# Nanobody substitutions against ribonuclease P protein component 4

The target is ribonuclease P protein component 4 from a Candidatus Woesearchaeota archaeon.

Target sequence: MVKKYINKLKQKKTALERIDELFKKAKESFNKEPKLSNRHAQLARRIAMKYKVKIPAEFKRRICKNCHAYLVPGRNCRVRTRKGHMVYYCLSCKGFMRVGYKAKL

Starting nanobody, numbered sequentially along the chain: QVQLQESGGGLVQAGGSLRLSCAASGTDFSRVSAGWYRQAPGKERELVAGINSFDDTNYADSVKGRFTISRDNAKNTVYLQMNSLKPEDTAVYYCAVRQLLLNGPPSYKTYWGQGTQVTVSS

The two are predicted to dock like this:
């Protein structure tokens, strides 16, 4: 029981570290290999689901919720302000994603 | 371990400009969120501008169009360009860095600079 619980916590910590690294790689590869950026973001999403870890909000804003493309505002998506939230328009799948405003870092 | 050094504050006339700088040590600045808060006497500290590790920016309504946040990852430095300054912008400005902690569920630790005074005379 206790040993199994500790192993599950280690798996979740490792999963979150992998997710963080995958988003770093997605950012780095976007200009030369945008399809690779999509693969990294999609793998991070699958890891989060498998190990039941939450993706940090700032990373979630970089994944289209419809087609799971890696989003770069001004390049493959448009961002507009609406009443109390922002709307991301994905140019790849023509879908919309709403995100609330934050008044802190 | 993370240390922040602010510079660029001072006294300026209304309508003028200042550029604040915040140099970080002890962290990879490209992997953190960074920003500027301000606190006027008798008021709560408020977020002025922030920039995350993906270079997404966020501004208080009161400074939109006048202030610009930017980051130089090679120098581990975040900047706040403040244009069209008003007396109401008078405050102590604090650099802040928010580091994502990966030792369990996602959590954050915030580090603060010492503050730099900005005074805008009418």
């Amino acid at each position: 029981m206790v040993k199994k619980y500790i192993n599950k916590l280690k798996q979740k910590k490792t999963a979150l570290e992998r997710i963080d690294e995958l988003f770093k790689k997605a950012k780095e590869s976007f200009n030369k290999e945008p399809k690779l950026s999509n693969r990294h973001a999609q793998l991070a999403r699958r890891i989060a689901m498998k190990y039941k870890v939450k993706i940090p909000a700032e990373f979630k804003r970089r994944i289209c919720k419809n087609c799971h493309a890696y989003l770069v505002p001004g390049r493959n998506c448009r961002v507009r302000t609406r009443k109390g939230h922002m709307v991301y328009y994905c140019l790849s799948c023509k879908g919309f994603m709403r995100v609330g405003y934050k008044a802190k870092l | 371990q993370v240390q922040l050094q602010e510079s660029g504050g001072g006294l300026v006339q209304a309508g003028g400009s200042l550029r604040l700088s915040c140099a970080a040590s002890g962290t990879d600045f490209s992997r953190v969120s960074a920003g500027w808060y301000r606190q006027a006497p008798g008021k709560e500290r408020e977020l002025v501008a922030g920039i995350n590790s993906f270079d997404d920016t966020n501004y208080a309504d009161s400074v939109k169009g006048r202030f610009t946040i930017s980051r130089d990852n090679a120098k581990n430095t975040v900047y706040l360009q403040m244009n069209s300054l008003k007396p109401e912008d008078t405050a102590v400005y604090y650099c802040a860095v928010r580091q994502l902690l990966l030792n369990g569920p996602p959590s954050y630790k915030t580090y603060w600079g010492q503050g730099t005074q900005v005074t805008v005379s009418s």

Every structure here is computed, and every statement about binding comes from a prediction, not a measurement.

## Trial 1: S30V

S30V, in the binder's CDR1, comes out behind in the prediction. Serine only grazes the target's K27, and valine instead grazes its K24. Trading a hydroxyl for a nonpolar branch may be unhelpful beside these lysines, though such faint contacts explain little. The starting sequence remains the working design.

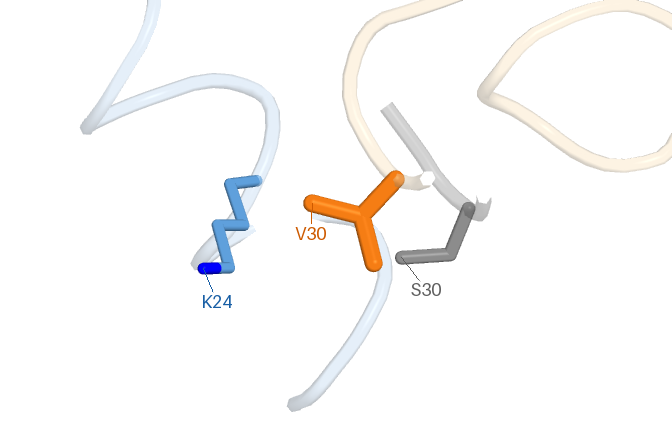
S30V near the target's K24, with the old side chain gray, the new one orange and target residues blue. Throughout, dashed lines are the polar contacts of just the one model drawn; the text counts only contacts that most of the models share.

## Trial 2: N103T

With N103T in CDR3, the modelled interaction gets stronger. Asparagine lightly touches the target's K13, while threonine brushes both K13 and L16. Elsewhere, binder Y108 now packs against target E58. These changes are too small to establish a cause. T103 joins the working design.

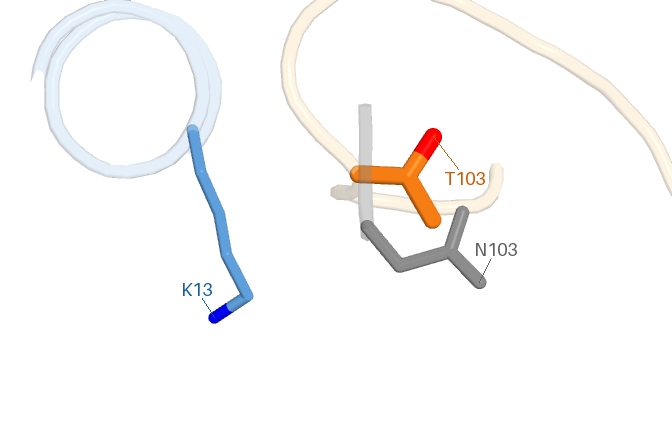
N103T beside the target's K13.

## Trial 3: G104E

G104E leaves the prediction about level. This CDR3 glycine skims the target's L9, K12, K13, L16 and V53, whereas glutamate packs against K12 without forming a salt bridge. Binder R31, F54 and Y108 lose their packing on target K24, K27 and E58, respectively, so gains and losses may cancel. The glycine stays.

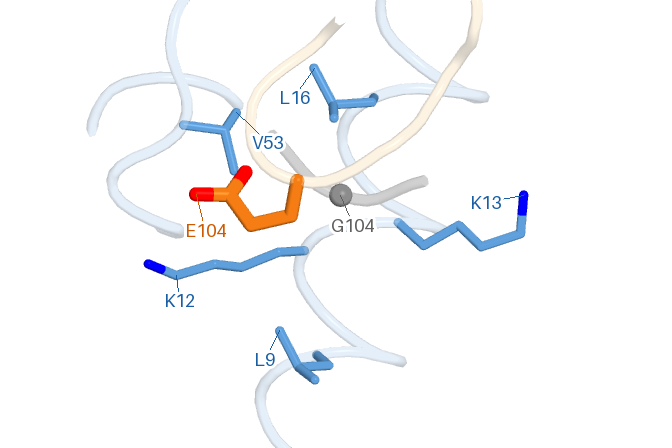
G104E among the target's L9, K12, K13, L16 and V53.

## Trial 4: L102Y

L102Y is predicted to stabilize the complex. The CDR3 leucine lies against L16, E17 and D20 on a target helix. Tyrosine keeps that packing and adds a hydrogen bond to D20, while binder L100 gains contact with target L16 and D20. A ring with a polar tip plausibly suits this partly nonpolar, partly acidic patch, even though binder F54 and Y108 give up some packing. Y102 is carried forward alongside T103.

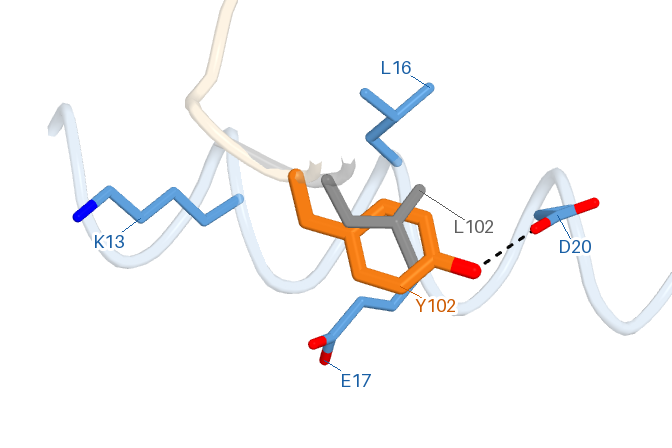
L102Y with the target's K13, L16, E17 and D20.

## Trial 5: Y59H

Y59H, in CDR2, makes no appreciable difference to the modelled interaction. Neither tyrosine nor histidine holds a steady contact with the target, which fits a position outside the interface. The working design keeps Y59.

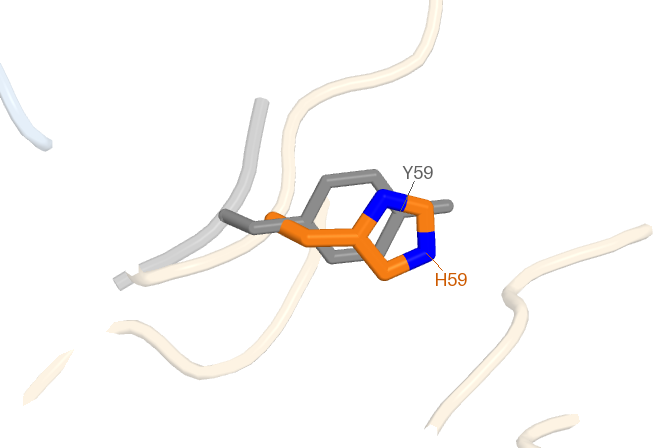
Y59H, with no target residue close enough to be drawn.

## Trial 6: T103E

T103E falls far behind in the prediction. Where threonine brushes the target's L9 and K13, glutamate forms a salt bridge with K13, and binder Y102 also packs against that lysine. However, binder L100 loses contact with target D20, and binder P106 with target P56. The new charge pair may come at the expense of how CDR3 sits, so a salt bridge should be judged together with its surroundings. T103 is retained.

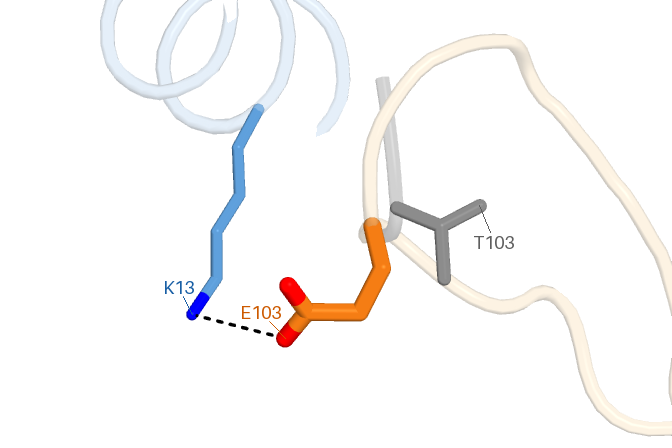
T103E next to the target's K13.

## Trial 7: R98Y

The prediction strongly disfavors R98Y. In the working design, this CDR3 arginine forms a salt bridge with the target's E58, packs against the target's terminal L105 and hydrogen-bonds to its backbone. Tyrosine yields no reliable pose, so its contacts cannot be described. Arginine's charge and reach probably help tie these parts of the target to the binder, despite the like charge of target K102 nearby. R98 stays.

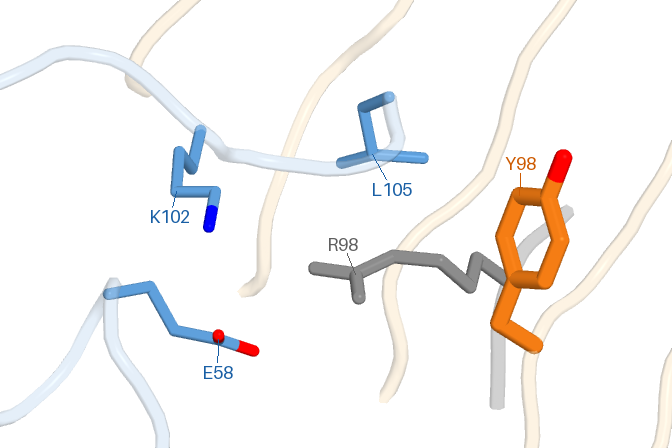
R98Y with the target's E58, K102 and L105.

## Trial 8: L100Y

The modelled interaction gets much weaker with L100Y. Leucine at this CDR3 position packs against the target's L16, D20 and P56, but tyrosine keeps only P56. Binder P106 also comes away from target L16 and P56. The larger, flatter side chain seems to fit poorly here and disturb neighboring packing. The working design holds on to L100.

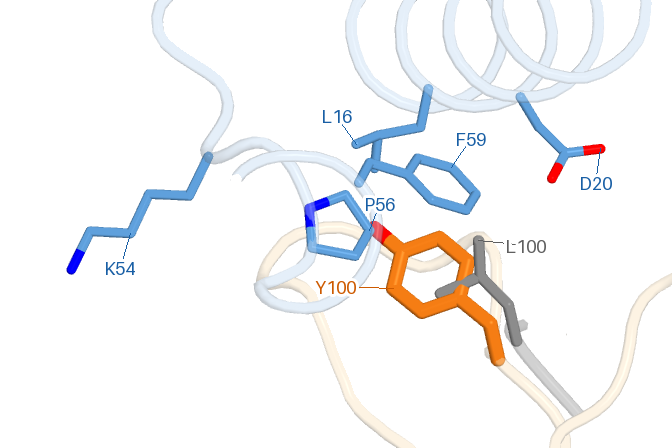
L100Y amid the target's L16, D20, K54, P56 and F59.

## Trial 9: Y102I

Y102I is predicted to destabilize the complex considerably. Isoleucine still packs against the target's L16 and D20, but lacks tyrosine's contact with E17 and its hydrogen bond to D20. Binder F54 also loses its backbone hydrogen bond to target R62, and a new bond from binder S53 to target E58 does not make up the difference. A shorter, purely nonpolar side chain appears to cover this helix less well. Y102 remains.

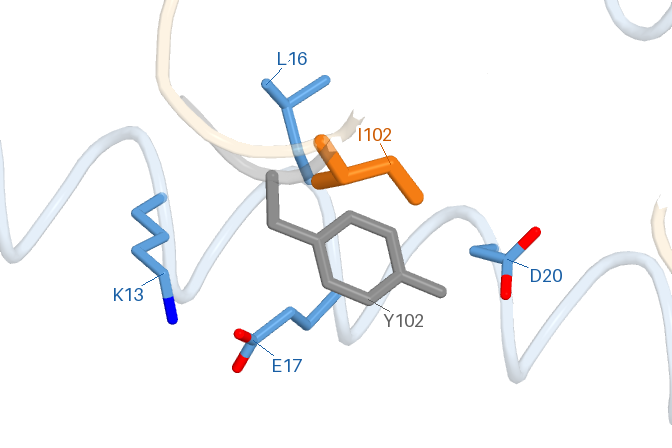
Y102I facing the target's K13, L16, E17 and D20.

## Trial 10: Y108Q

Y108Q weakens the modelled interaction. The CDR3 tyrosine sits at the fringe of the target's P56 and E58, and glutamine makes no lasting contact. Binder L100 meanwhile loses its packing against target L16 and D20, suggesting that the ring may support the loop's shape even with little direct contact. The substitution is dropped.

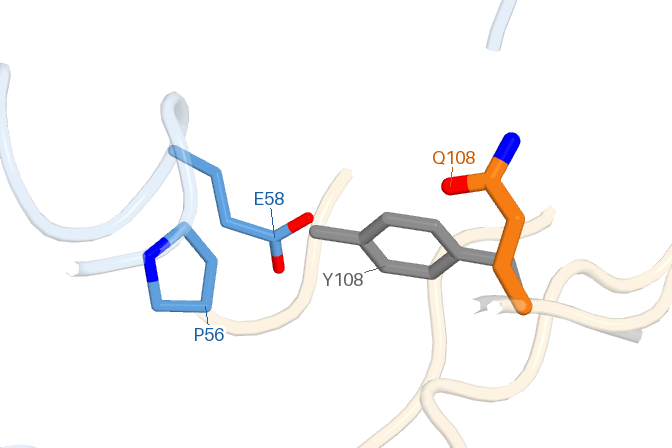
Y108Q near the target's P56 and E58.

## Trial 11: D55Y

D55Y comes out well behind in the prediction. The CDR2 aspartate forms a salt bridge with the target's K27, whereas tyrosine finds no steady partner. Binder F54 gains packing against that lysine, and binder Y102 against target K13, but these apparently cannot replace the charge pair. D55 is kept.

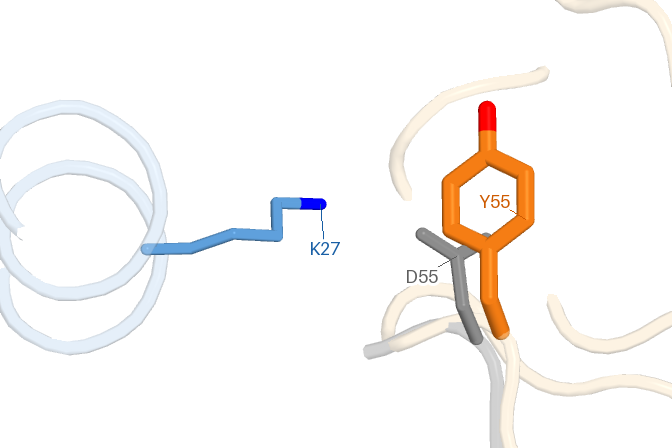
D55Y beside the target's K27.

## Trial 12: F54K

A large predicted destabilization follows F54K. The CDR2 phenylalanine nestles against the target's F23, E58, F59 and R62, and its backbone hydrogen-bonds to R62. The lysine variant cannot be placed on the target with confidence. Replacing a ring with a flexible, charged chain probably sacrifices aromatic packing, and may also bring a positive charge close to target R62. The phenylalanine stays.

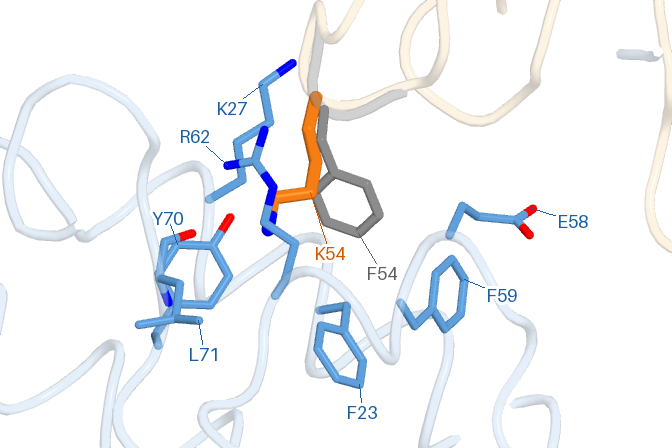
F54K, laid onto the earlier design's pose, with the target's F23, K27, E58, F59, R62, Y70 and L71.

## Trial 13: S53R

S53R, in CDR2, comes out ahead in the prediction. Serine offers only a backbone hydrogen bond to the target's K27. Arginine preserves it, forms a salt bridge with target D20, hydrogen-bonds to that residue's backbone and packs against target F59. Binder L100 also reaches F59, and binder S33 takes over from L47 in packing against target L105. Arginine likely suits the site because its long chain can lie against a ring while its charged end meets an acid. R53 joins Y102 and T103 in the working design.

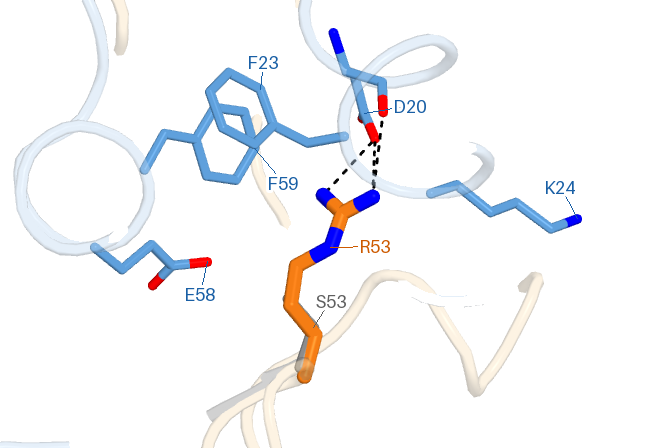
S53R with the target's D20, F23, K24, E58 and F59.

## Trial 14: T103N

T103N, which restores the original CDR3 residue, leaves the modelled interaction essentially unchanged. Threonine's light contacts with the target's L9, K13 and L16 give way to a hydrogen bond with K13, while binder L100 loses packing against target L16 and D20. Threonine's earlier advantage therefore seems to depend on the rest of the sequence, which now includes R53 and Y102. T103 stays in place.

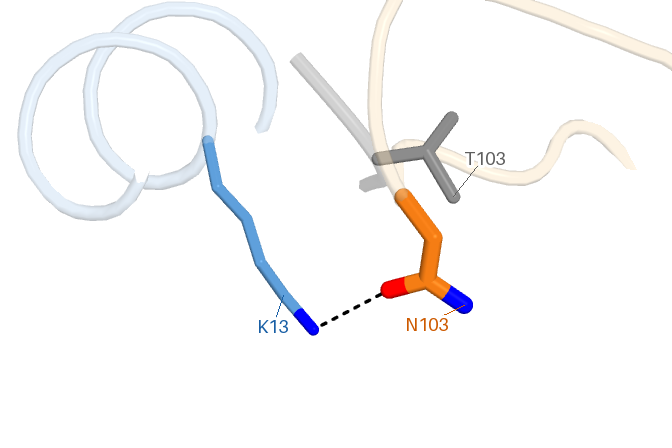
T103N alongside the target's K13.

## Trial 15: Y102D

With Y102D, the modelled interaction becomes far weaker. Tyrosine's packing along the target's L16, E17 and D20 disappears, as does its hydrogen bond to D20, and aspartate merely grazes K13 and E17. Salt bridges from binder D28 to target K24 and from binder R98 to target E58 also break, although some new contacts form elsewhere. A short acid probably cannot cover the patch and may be repelled by its carboxylates. Y102 is retained.

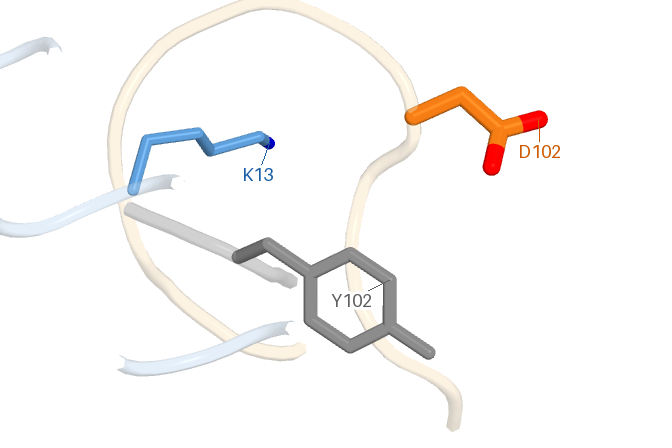
Y102D near the target's K13, with the old binder laid onto the new pose.

## Trial 16: F54M

F54M is predicted to destabilize the complex substantially. Methionine keeps phenylalanine's packing partners on the target, F23, E58, F59 and R62, and adds K27 and Y70, but the backbone hydrogen bond to R62 is gone. Binder R53 gains a salt bridge with target E58 while losing its hydrogen bonds to target D20 and K27, and binder D28 parts from target K24. As with lysine, a flexible chain seems unable to hold CDR2 as the ring does, even when it touches more of the target. F54 remains.

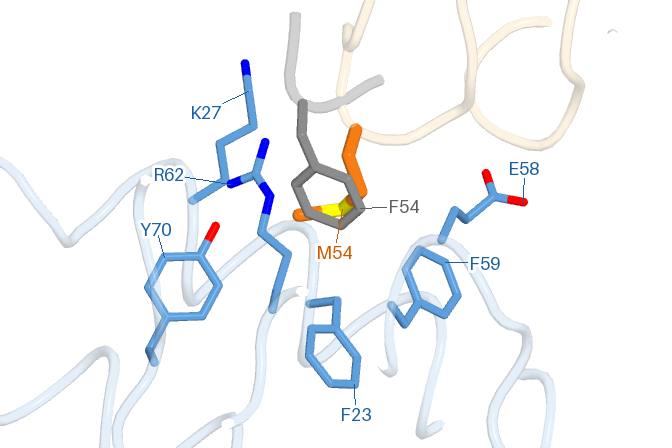
F54M among the target's F23, K27, E58, F59, R62 and Y70.

## The final design: S53R/L102Y/N103T

The best design overall carries S53R/L102Y/N103T. It comes out far ahead of the starting nanobody in the prediction, and its interface is modelled with confidence.

Final sequence: QVQLQESGGGLVQAGGSLRLSCAASGTDFSRVSAGWYRQAPGKERELVAGINRFDDTNYADSVKGRFTISRDNAKNTVYLQMNSLKPEDTAVYYCAVRQLLYTGPPSYKTYWGQGTQVTVSS

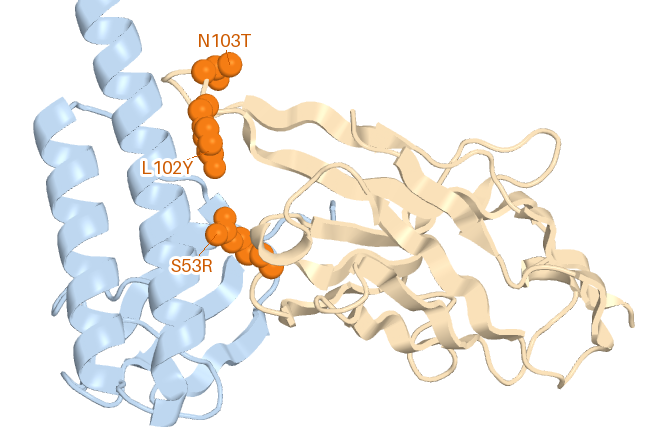
The whole final complex, with the target pale blue, the binder pale orange and the S53R/L102Y/N103T side chains as orange spheres.

## What this target wants from a binder

The predictions favor close shape matching at the core of the interface. Binder position 54 does best with phenylalanine against the target's F23 and F59, and position 100 with leucine among the target's L16, P56 and F59, where binder P106 adds neighboring packing. Position 102 favors tyrosine, which can both cover target L16 and hydrogen-bond to target D20.

Around this core, the predictions favor well-placed charges: binder R53 against target D20, binder R98 against target E58 and L105, and binder D55 against target K27. The final model also pairs binder D28 with target K24, binder R31 with target D20 and E21, and binder D56 with target R62, though no trial varies those binder residues.

At the binder's periphery, position 103 favors a small, neutral polar residue, S30 and Y108 are preferred to the alternatives tried, and Y59H and G104E are tolerated without predicted gain. The changes to avoid are flexible chains at 54, tyrosine at 55, 98 or 100, isoleucine or aspartate at 102, and glutamate at 103. In these models, an added contact is worth little if it unsettles the packing and hydrogen bonds already in place.